# Side-chain swaps in a nanobody against cellular retinoic acid binding protein

The target was cellular retinoic acid binding protein from Hypocreales.

Target sequence: MQDVIVGKYRLSKTENFDAFLAEIGLGYIKRKLAQSTSPEITITRDGDRWTMVTSSALSTSEITFALGEDFPEDRQDGVSVTSNISADGNTTWTQTQKPGDGKDVTIVREFGERELRVTSTVGGVTANRVYERI

Starting nanobody, numbered sequentially: QVQLQESGGGLVQPGGSLRLSCIASGRTFSIVWMGWFRQVPGKERTFVSGIILVFDTTYYVNSVKGRFTISRDRAKNTVYLQMNSLKPEDTAVYYCAAIIRNLKHDYWGQGTQVTVSS

Modelled complex:
Amino acid sequence: MQDVIVGKYRLSKTENFDAFLAEIGLGYIKRKLAQSTSPEITITRDGDRWTMVTSSALSTSEITFALGEDFPEDRQDGVSVTSNISADGNTTWTQTQKPGDGKDVTIVREFGERELRVTSTVGGVTANRVYERI
Amino acid sequence: QVQLQESGGGLVQPGGSLRLSCIASGRTFSIVWMGWFRQVPGKERTFVSGIILVFDTTYYVNSVKGRFTISRDRAKNTVYLQMNSLKPEDTAVYYCAAIIRNLKHDYWGQGTQVTVSS
Repeated sequence: MQDVIVGKYRLSKTENFDAFLAEIGLGYIKRKLAQSTSPEITITRDGDRWTMVTSSALSTSEITFALGEDFPEDRQDGVSVTSNISADGNTTWTQTQKPGDGKDVTIVREFGERELRVTSTVGGVTANRVYERI
Repeated sequence: QVQLQESGGGLVQPGGSLRLSCIASGRTFSIVWMGWFRQVPGKERTFVSGIILVFDTTYYVNSVKGRFTISRDRAKNTVYLQMNSLKPEDTAVYYCAAIIRNLKHDYWGQGTQVTVSS
């Protein structure tokens, strides 16, 4: 079977992201900045370790992890969190980000042949973003 | 570190003009946004105008659209706020602000007073 997770993805649709960022606690200017770019995601793997690089004109971040194992993550908004990414079936990842002092974030990634659907939730606020495979 | 220094404030009659300047120094290559906020005593700082430096995209609060213009001089690491048709309600302390890559830290100037009065 073809691996539908490894690849490169570019943001094509977004919904309710400003409200999500506000619920995280970003001020007006930072929300404008975050929404001014179209980030790209590159996912690679080496054995049981995954690397996800998210890049835009404003920032580049990289996480390396094994599924089901906690790892430290420096979020693009400058907050350090403890993250865990687990698989639910072959094509869905669920990530939790726990900042210790602040609200937990849940990120569900659904990988398809042509797109990656990302649902992010904090404090009852949900954003939906769709990336196209490139 | 980034340091910001404002200049150009002062006393002006209604209908007059002022140009504020903000010079950035230090690690300026990391700056992705610069802009202006203003504060009236007893109230929070409020957004006035900003520019995303990579794209030169400008933003304005509705009350200043058409009267204020933000611009930059890339060679001097300076942003300007040209304030025309000034009104008494524009009276405030104006602060320059900057945001660096990865959105981790905000930098502020010391502020410059603008007073619009007869």

All structures and outcomes described here came from computational predictions of the binding interface, and none was measured.

## 1. L103F

In the binder's CDR3, L103 lay against target K30 and L33 and hydrogen-bonded to K30 through its backbone. The swap L103F ranked better than the starting design, and this candidate became the template. F103 kept those interactions and also reached target A34 and L58, suggesting that the larger ring filled more of the nonpolar space between helix and loop.

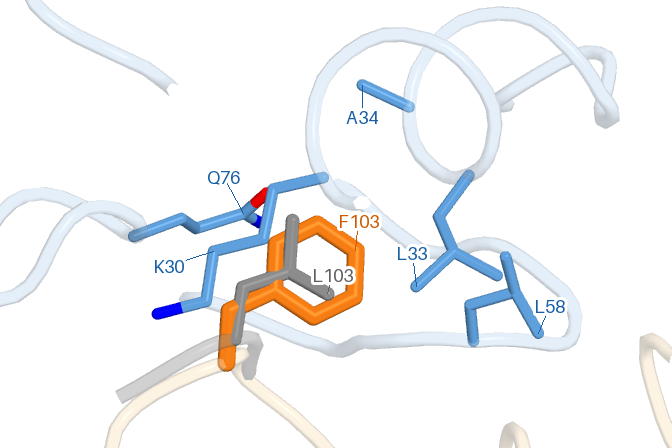
L103F, with the old side chain in gray, the new one in orange, and target K30, L33, A34, L58 and Q76 in blue. Here and below, any dashes link polar atoms that lie close in one sampled model; the discussion ignores those that don't recur across predictions.

## 2. I52D, R101K, F103Y

This candidate combined I52D, R101K and F103Y. Binder I52 had touched target L33, R101 had engaged A57 through S59, and F103 had bridged helix and loop. The candidate scored below the template. The binder adopted a different pose, in which D52 only grazed target L58 and S59, K101 had no stable partner, and Y103 kept just the backbone hydrogen bond. Added polarity near L33 may have been responsible, although no swap was isolated.

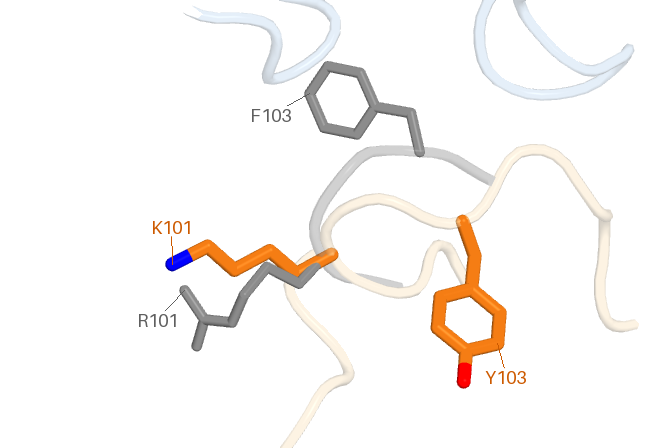
F103Y and R101K, with the old binder superimposed on the new pose and no target residue near enough to draw.

## 3. I99T, N102L

I99T and N102L altered two CDR3 residues: I99 had contacted target I29 and L33, while N102 had touched S59 and hydrogen-bonded to the T60 backbone. The pair came out far behind in the prediction, with no reliable placement of the binder. Threonine may have covered the nonpolar helix face poorly, and leucine cannot form side-chain hydrogen bonds.

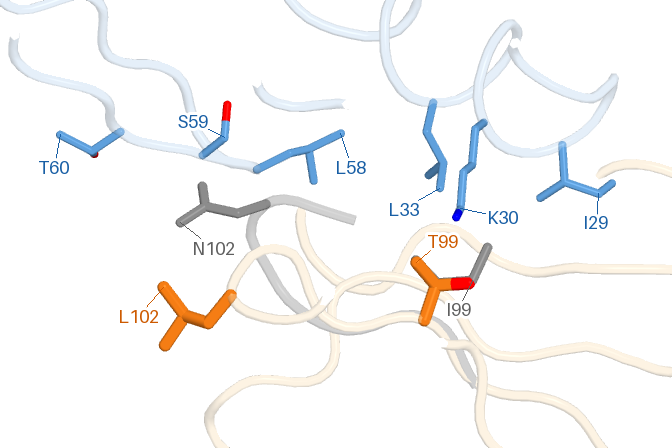
N102L and I99T, overlaid on the template's pose beside target I29, L33, S59 and T60.

## 4. V32G, W33F, I99P

Binder V32 had touched target L58, and W33 and I99 had both rested against I29 and L33. With V32G, W33F and I99P, the nanobody was far less likely to bind, by the model. No dependable pose emerged. Lost nonpolar bulk in CDR1 or a proline constraint on CDR3 could each have contributed.

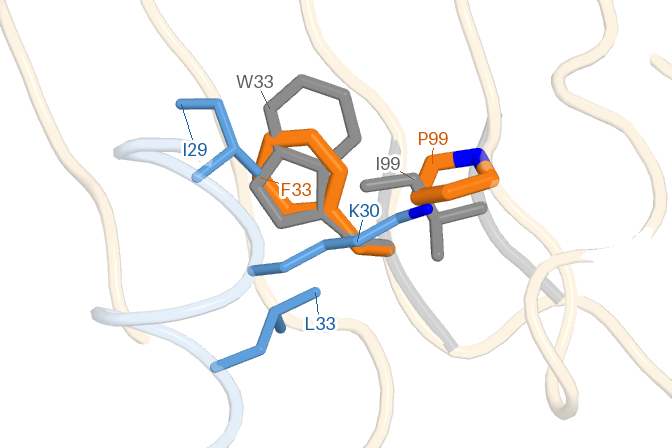
I99P and W33F, placed on the template's pose near target I29, K30 and L33.

## 5. V32I, H105Y, D106M

The swaps were V32I, H105Y and D106M. Binder V32 had contacted target L58, H105 had no regular partner, and D106 had formed a salt bridge with K30. This candidate scored above the template and replaced it. I32 reached target L33 as well as L58, whereas neither Y105 nor M106 made lasting contact. The extra methyl group at position 32 offered a plausible but unisolated explanation, and the salt bridge appeared dispensable.

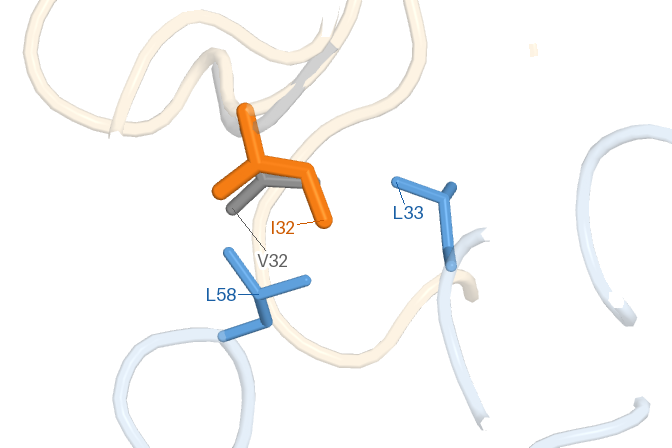
V32I beside target L33 and L58.

## 6. I52L, R101Q, F103G

I52L, R101Q and F103G were made together. Binder I52 had touched target L33, R101 had run along S56 through T60, and F103 had met K30, L33, A34 and L58. The result ranked far worse, and the model could not place it with confidence. Removing the F103 ring probably left a large nonpolar gap, though the other swaps may also have mattered.

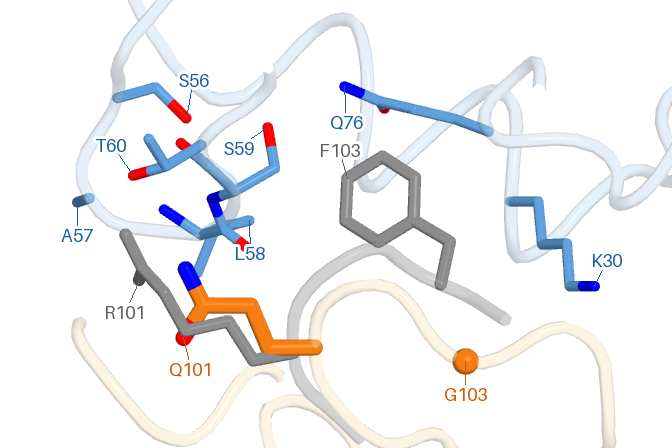
F103G and R101Q, overlaid on the template's pose with target K30, S56 through T60, and Q76.

## 7. I52A, N102K

Before the swaps I52A and N102K, binder I52 had leaned on target L33. N102 had shared a backbone-to-backbone hydrogen bond with target L58, touched S59 and bonded to the T60 backbone. The candidate scored far below the template and gave no trustworthy pose. Alanine may have left L33 poorly covered, or the long, charged lysine may have fitted badly against the strand.

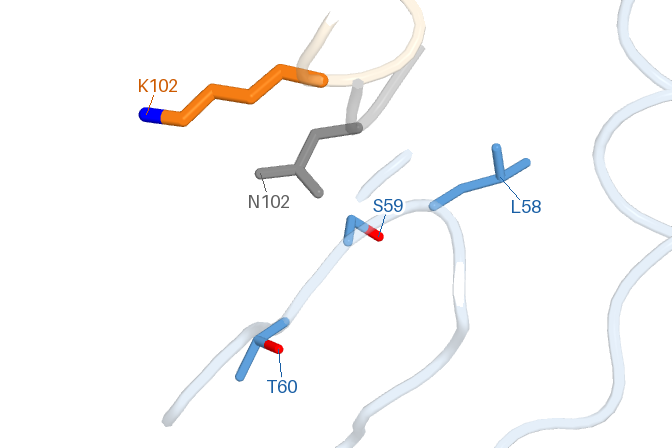
N102K near target L58, S59 and T60.

## 8. F55L, R101I

F55L changed a CDR2 ring that had rested on target S36 and T37, and R101I replaced an arginine that had hydrogen-bonded to T60 and the S56 and A57 backbones. The prediction put this candidate far behind. L55 touched only S36, and I101 contacted L58 and S59 without hydrogen bonds. Binder I32 also lost target L33, and N102 lost L58 and S59, suggesting that the disturbance spread beyond the swapped positions.

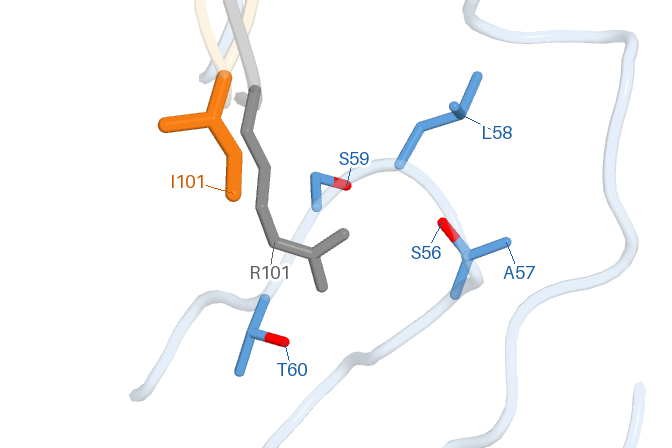
R101I alongside target S56 through T60.

## 9. I32V, W33F, R101P

This candidate carried I32V, W33F and R101P. Binder I32 had touched target L33 and L58, W33 had met I29 and L33, and R101 had followed S56 through T60. It ranked worse than the template.

F33 retained both partners, but V32 kept only L58, which P101 merely brushed. Binder N102 moved its backbone hydrogen bond from target L58 to G78, and target I29 lost binder I99 while gaining Y59. Proline may have redirected CDR3 away from the strand.

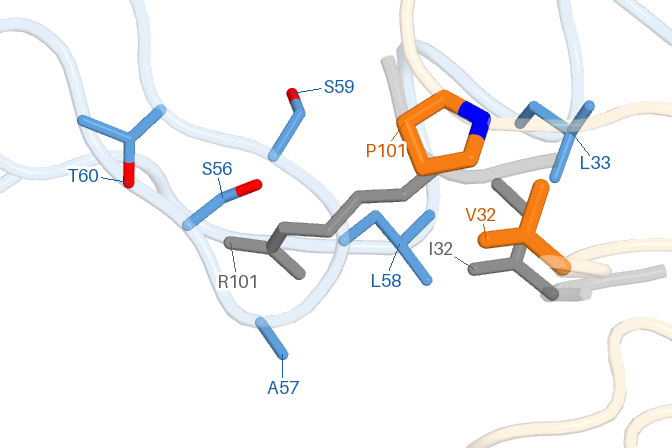
R101P and I32V with target L33 and S56 through T60.

## 10. Y59D, R101F

Binder Y59, in CDR2, had lain against target K32, while R101 had made polar and nonpolar contacts from S56 through T60. Y59D with R101F came out ahead in the prediction, and both were carried into the new template. D59 hydrogen-bonded to target Y28, F101 lay across L58, S59 and T60, and binder V54 no longer touched L58. A carboxylate suits a tyrosine hydroxyl, and a ring can cover a strand surface, so either swap could have helped.

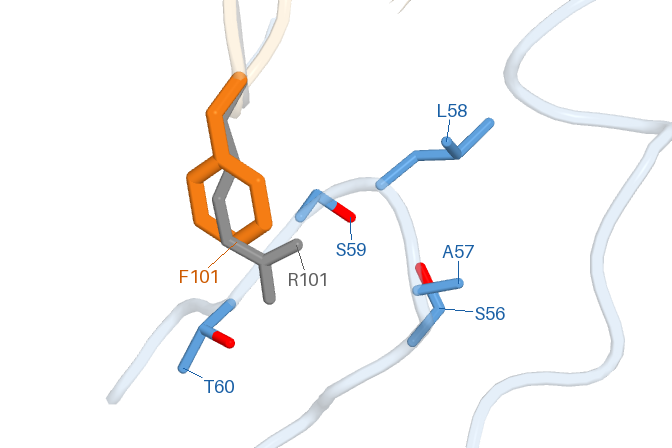
R101F against target S56 through T60.

## 11. I32G

I32G removed the CDR1 side chain that had spanned target L33 and L58. By the model, this single swap made the nanobody far less likely to bind. No credible pose remained, probably because glycine left both leucines less covered and made CDR1 more flexible.

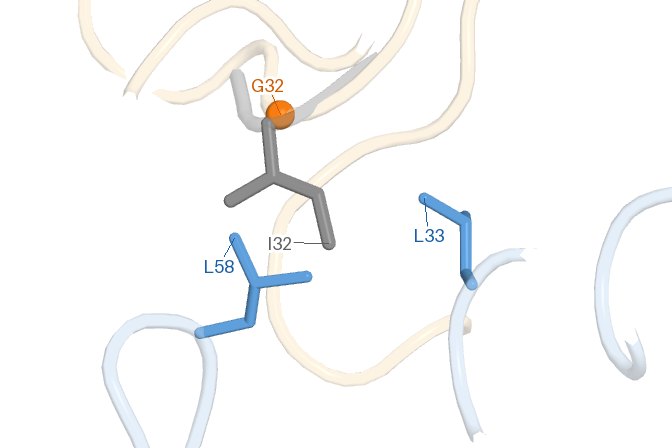
I32G next to target L33 and L58.

## 12. F101R

F101R restored the original arginine where the binder's ring had covered target L58, S59 and T60. The candidate ranked about level with the template, which kept F101. R101 touched L58 and S59 and regained its hydrogen bonds to T60 and the S56 and A57 backbones. The two side chains thus seemed comparably suitable, pointing to Y59D as the main source of the gain in candidate 10.

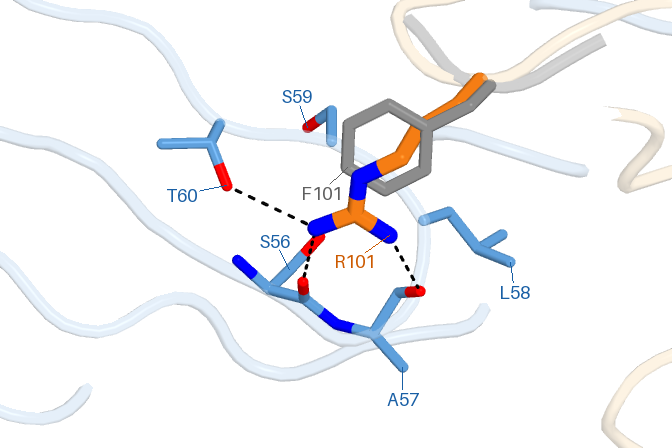
F101R with target S56 through T60.

## 13. I32L

Binder I32, in contact with target L33 and L58, was exchanged for its isomer in I32L. The candidate scored far below the template. L32 reached only L58, binder F101 lost target L58 and T60, framework F47 lost Y28, and N102 gained a backbone hydrogen bond to G78. Because valine had been tolerated here and glycine had not, the position seemed to need a side chain branched close to the backbone.

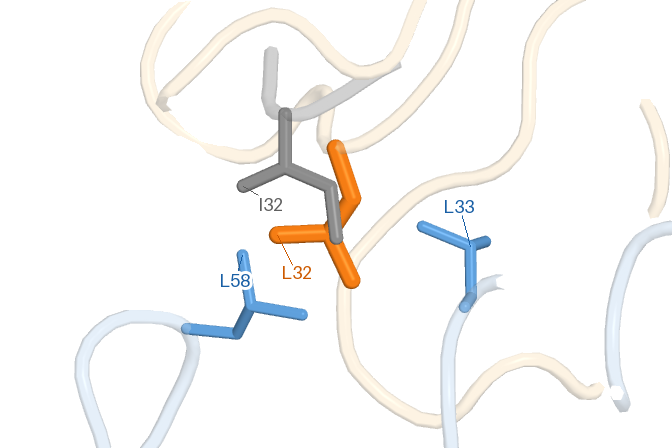
I32L near target L33 and L58.

## 14. D59T

D59T replaced the binder aspartate that had hydrogen-bonded to target Y28. It ranked far worse. T59 still touched Y28 but made no hydrogen bond, and binder V54 regained contact with target L58. Together with the earlier result for tyrosine, this suggested that the carboxylate's bond to Y28 mattered more than simple contact with the helix.

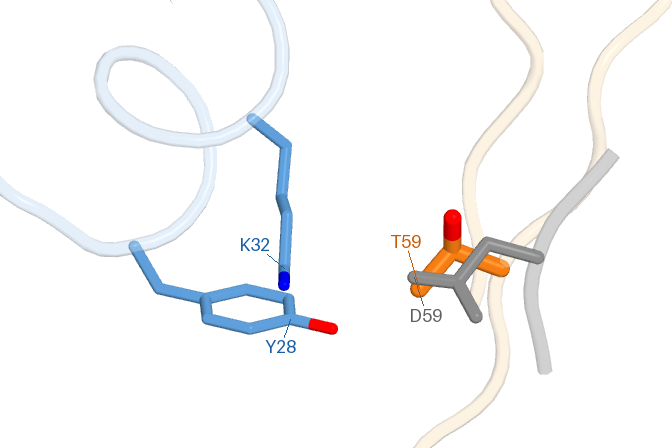
D59T beside target Y28 and K32.

## 15. I52Q

I52Q put a polar amide where the binder's isoleucine had met target L33. This candidate came out behind in the prediction. Q52 touched both L33 and L58, and binder V54 also reached L58, but F55 lost target S36 and T37. Glutamine may have shifted CDR2, and its amide was probably a poor match for the two leucines.

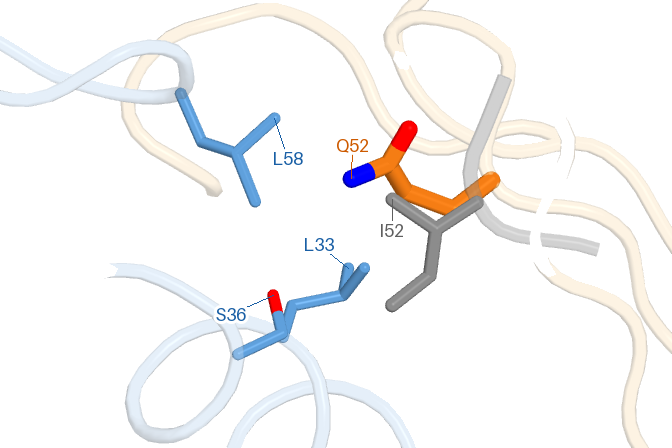
I52Q among target L33, S36 and L58.

## 16. W33M

In CDR1, W33 had covered target I29 and L33 before the swap W33M. The nanobody became far less likely to bind, by the model, and its pose could not be established. Methionine is also nonpolar, but its narrow, flexible chain probably could not replace the broad, rigid indole.

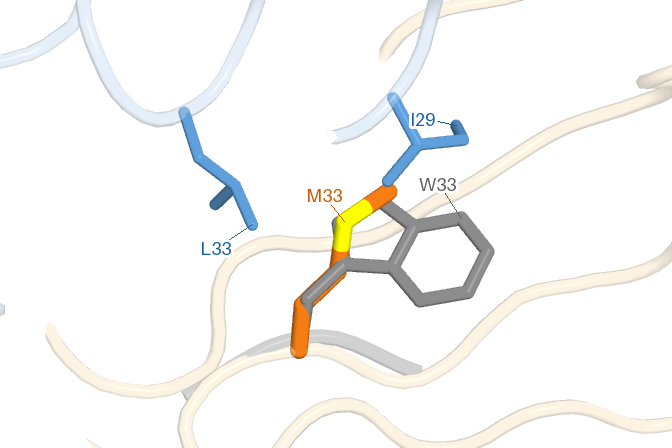
W33M with target I29 and L33.

## Final design and predicted preferences

Candidate 10 was the best overall, carrying V32I, Y59D, R101F, L103F, H105Y and D106M. It ranked far better than the starting nanobody, and its interface was predicted with moderate confidence.

Final sequence: QVQLQESGGGLVQPGGSLRLSCIASGRTFSIIWMGWFRQVPGKERTFVSGIILVFDTTDYVNSVKGRFTISRDRAKNTVYLQMNSLKPEDTAVYYCAAIIFNFKYMYWGQGTQVTVSS

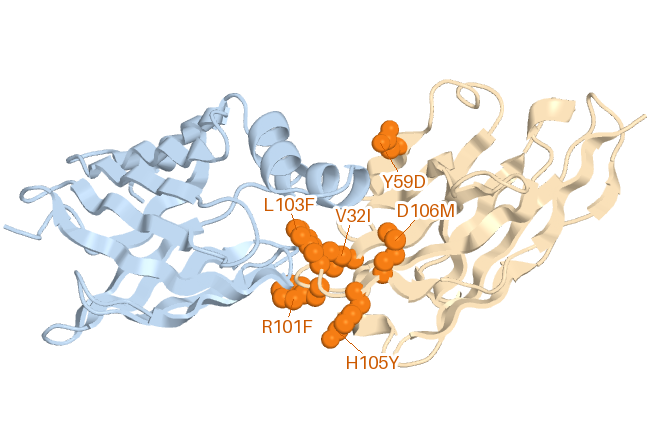
The final complex, with the target in pale blue, the binder in pale orange, and side chains that differ from the start as orange spheres.

The predictions favored nonpolar coverage of target I29 and L33 on the helix and L58 in the adjoining loop. The binder supplied it with isoleucines at 32, 52 and 99 and aromatic rings at 33 and 103, flanked by F47 and F55. Single swaps supported the choices at 32, 33, 52 and 103, whereas positions 55, 99 and 102 were varied only in combinations, and 47 not at all.

Around this core, the model favored aspartate at binder position 59 to bond with target Y28, asparagine at 102 to engage the backbone of target L58 and T60, and either phenylalanine or arginine at 101. It disfavored glycine or leucine at 32, methionine at 33, polar residues at 52, threonine at 59, and combinations that put proline or glycine into CDR3. Side-chain shape appeared to matter alongside hydrophobicity, since even an isomer at position 32 scored far lower.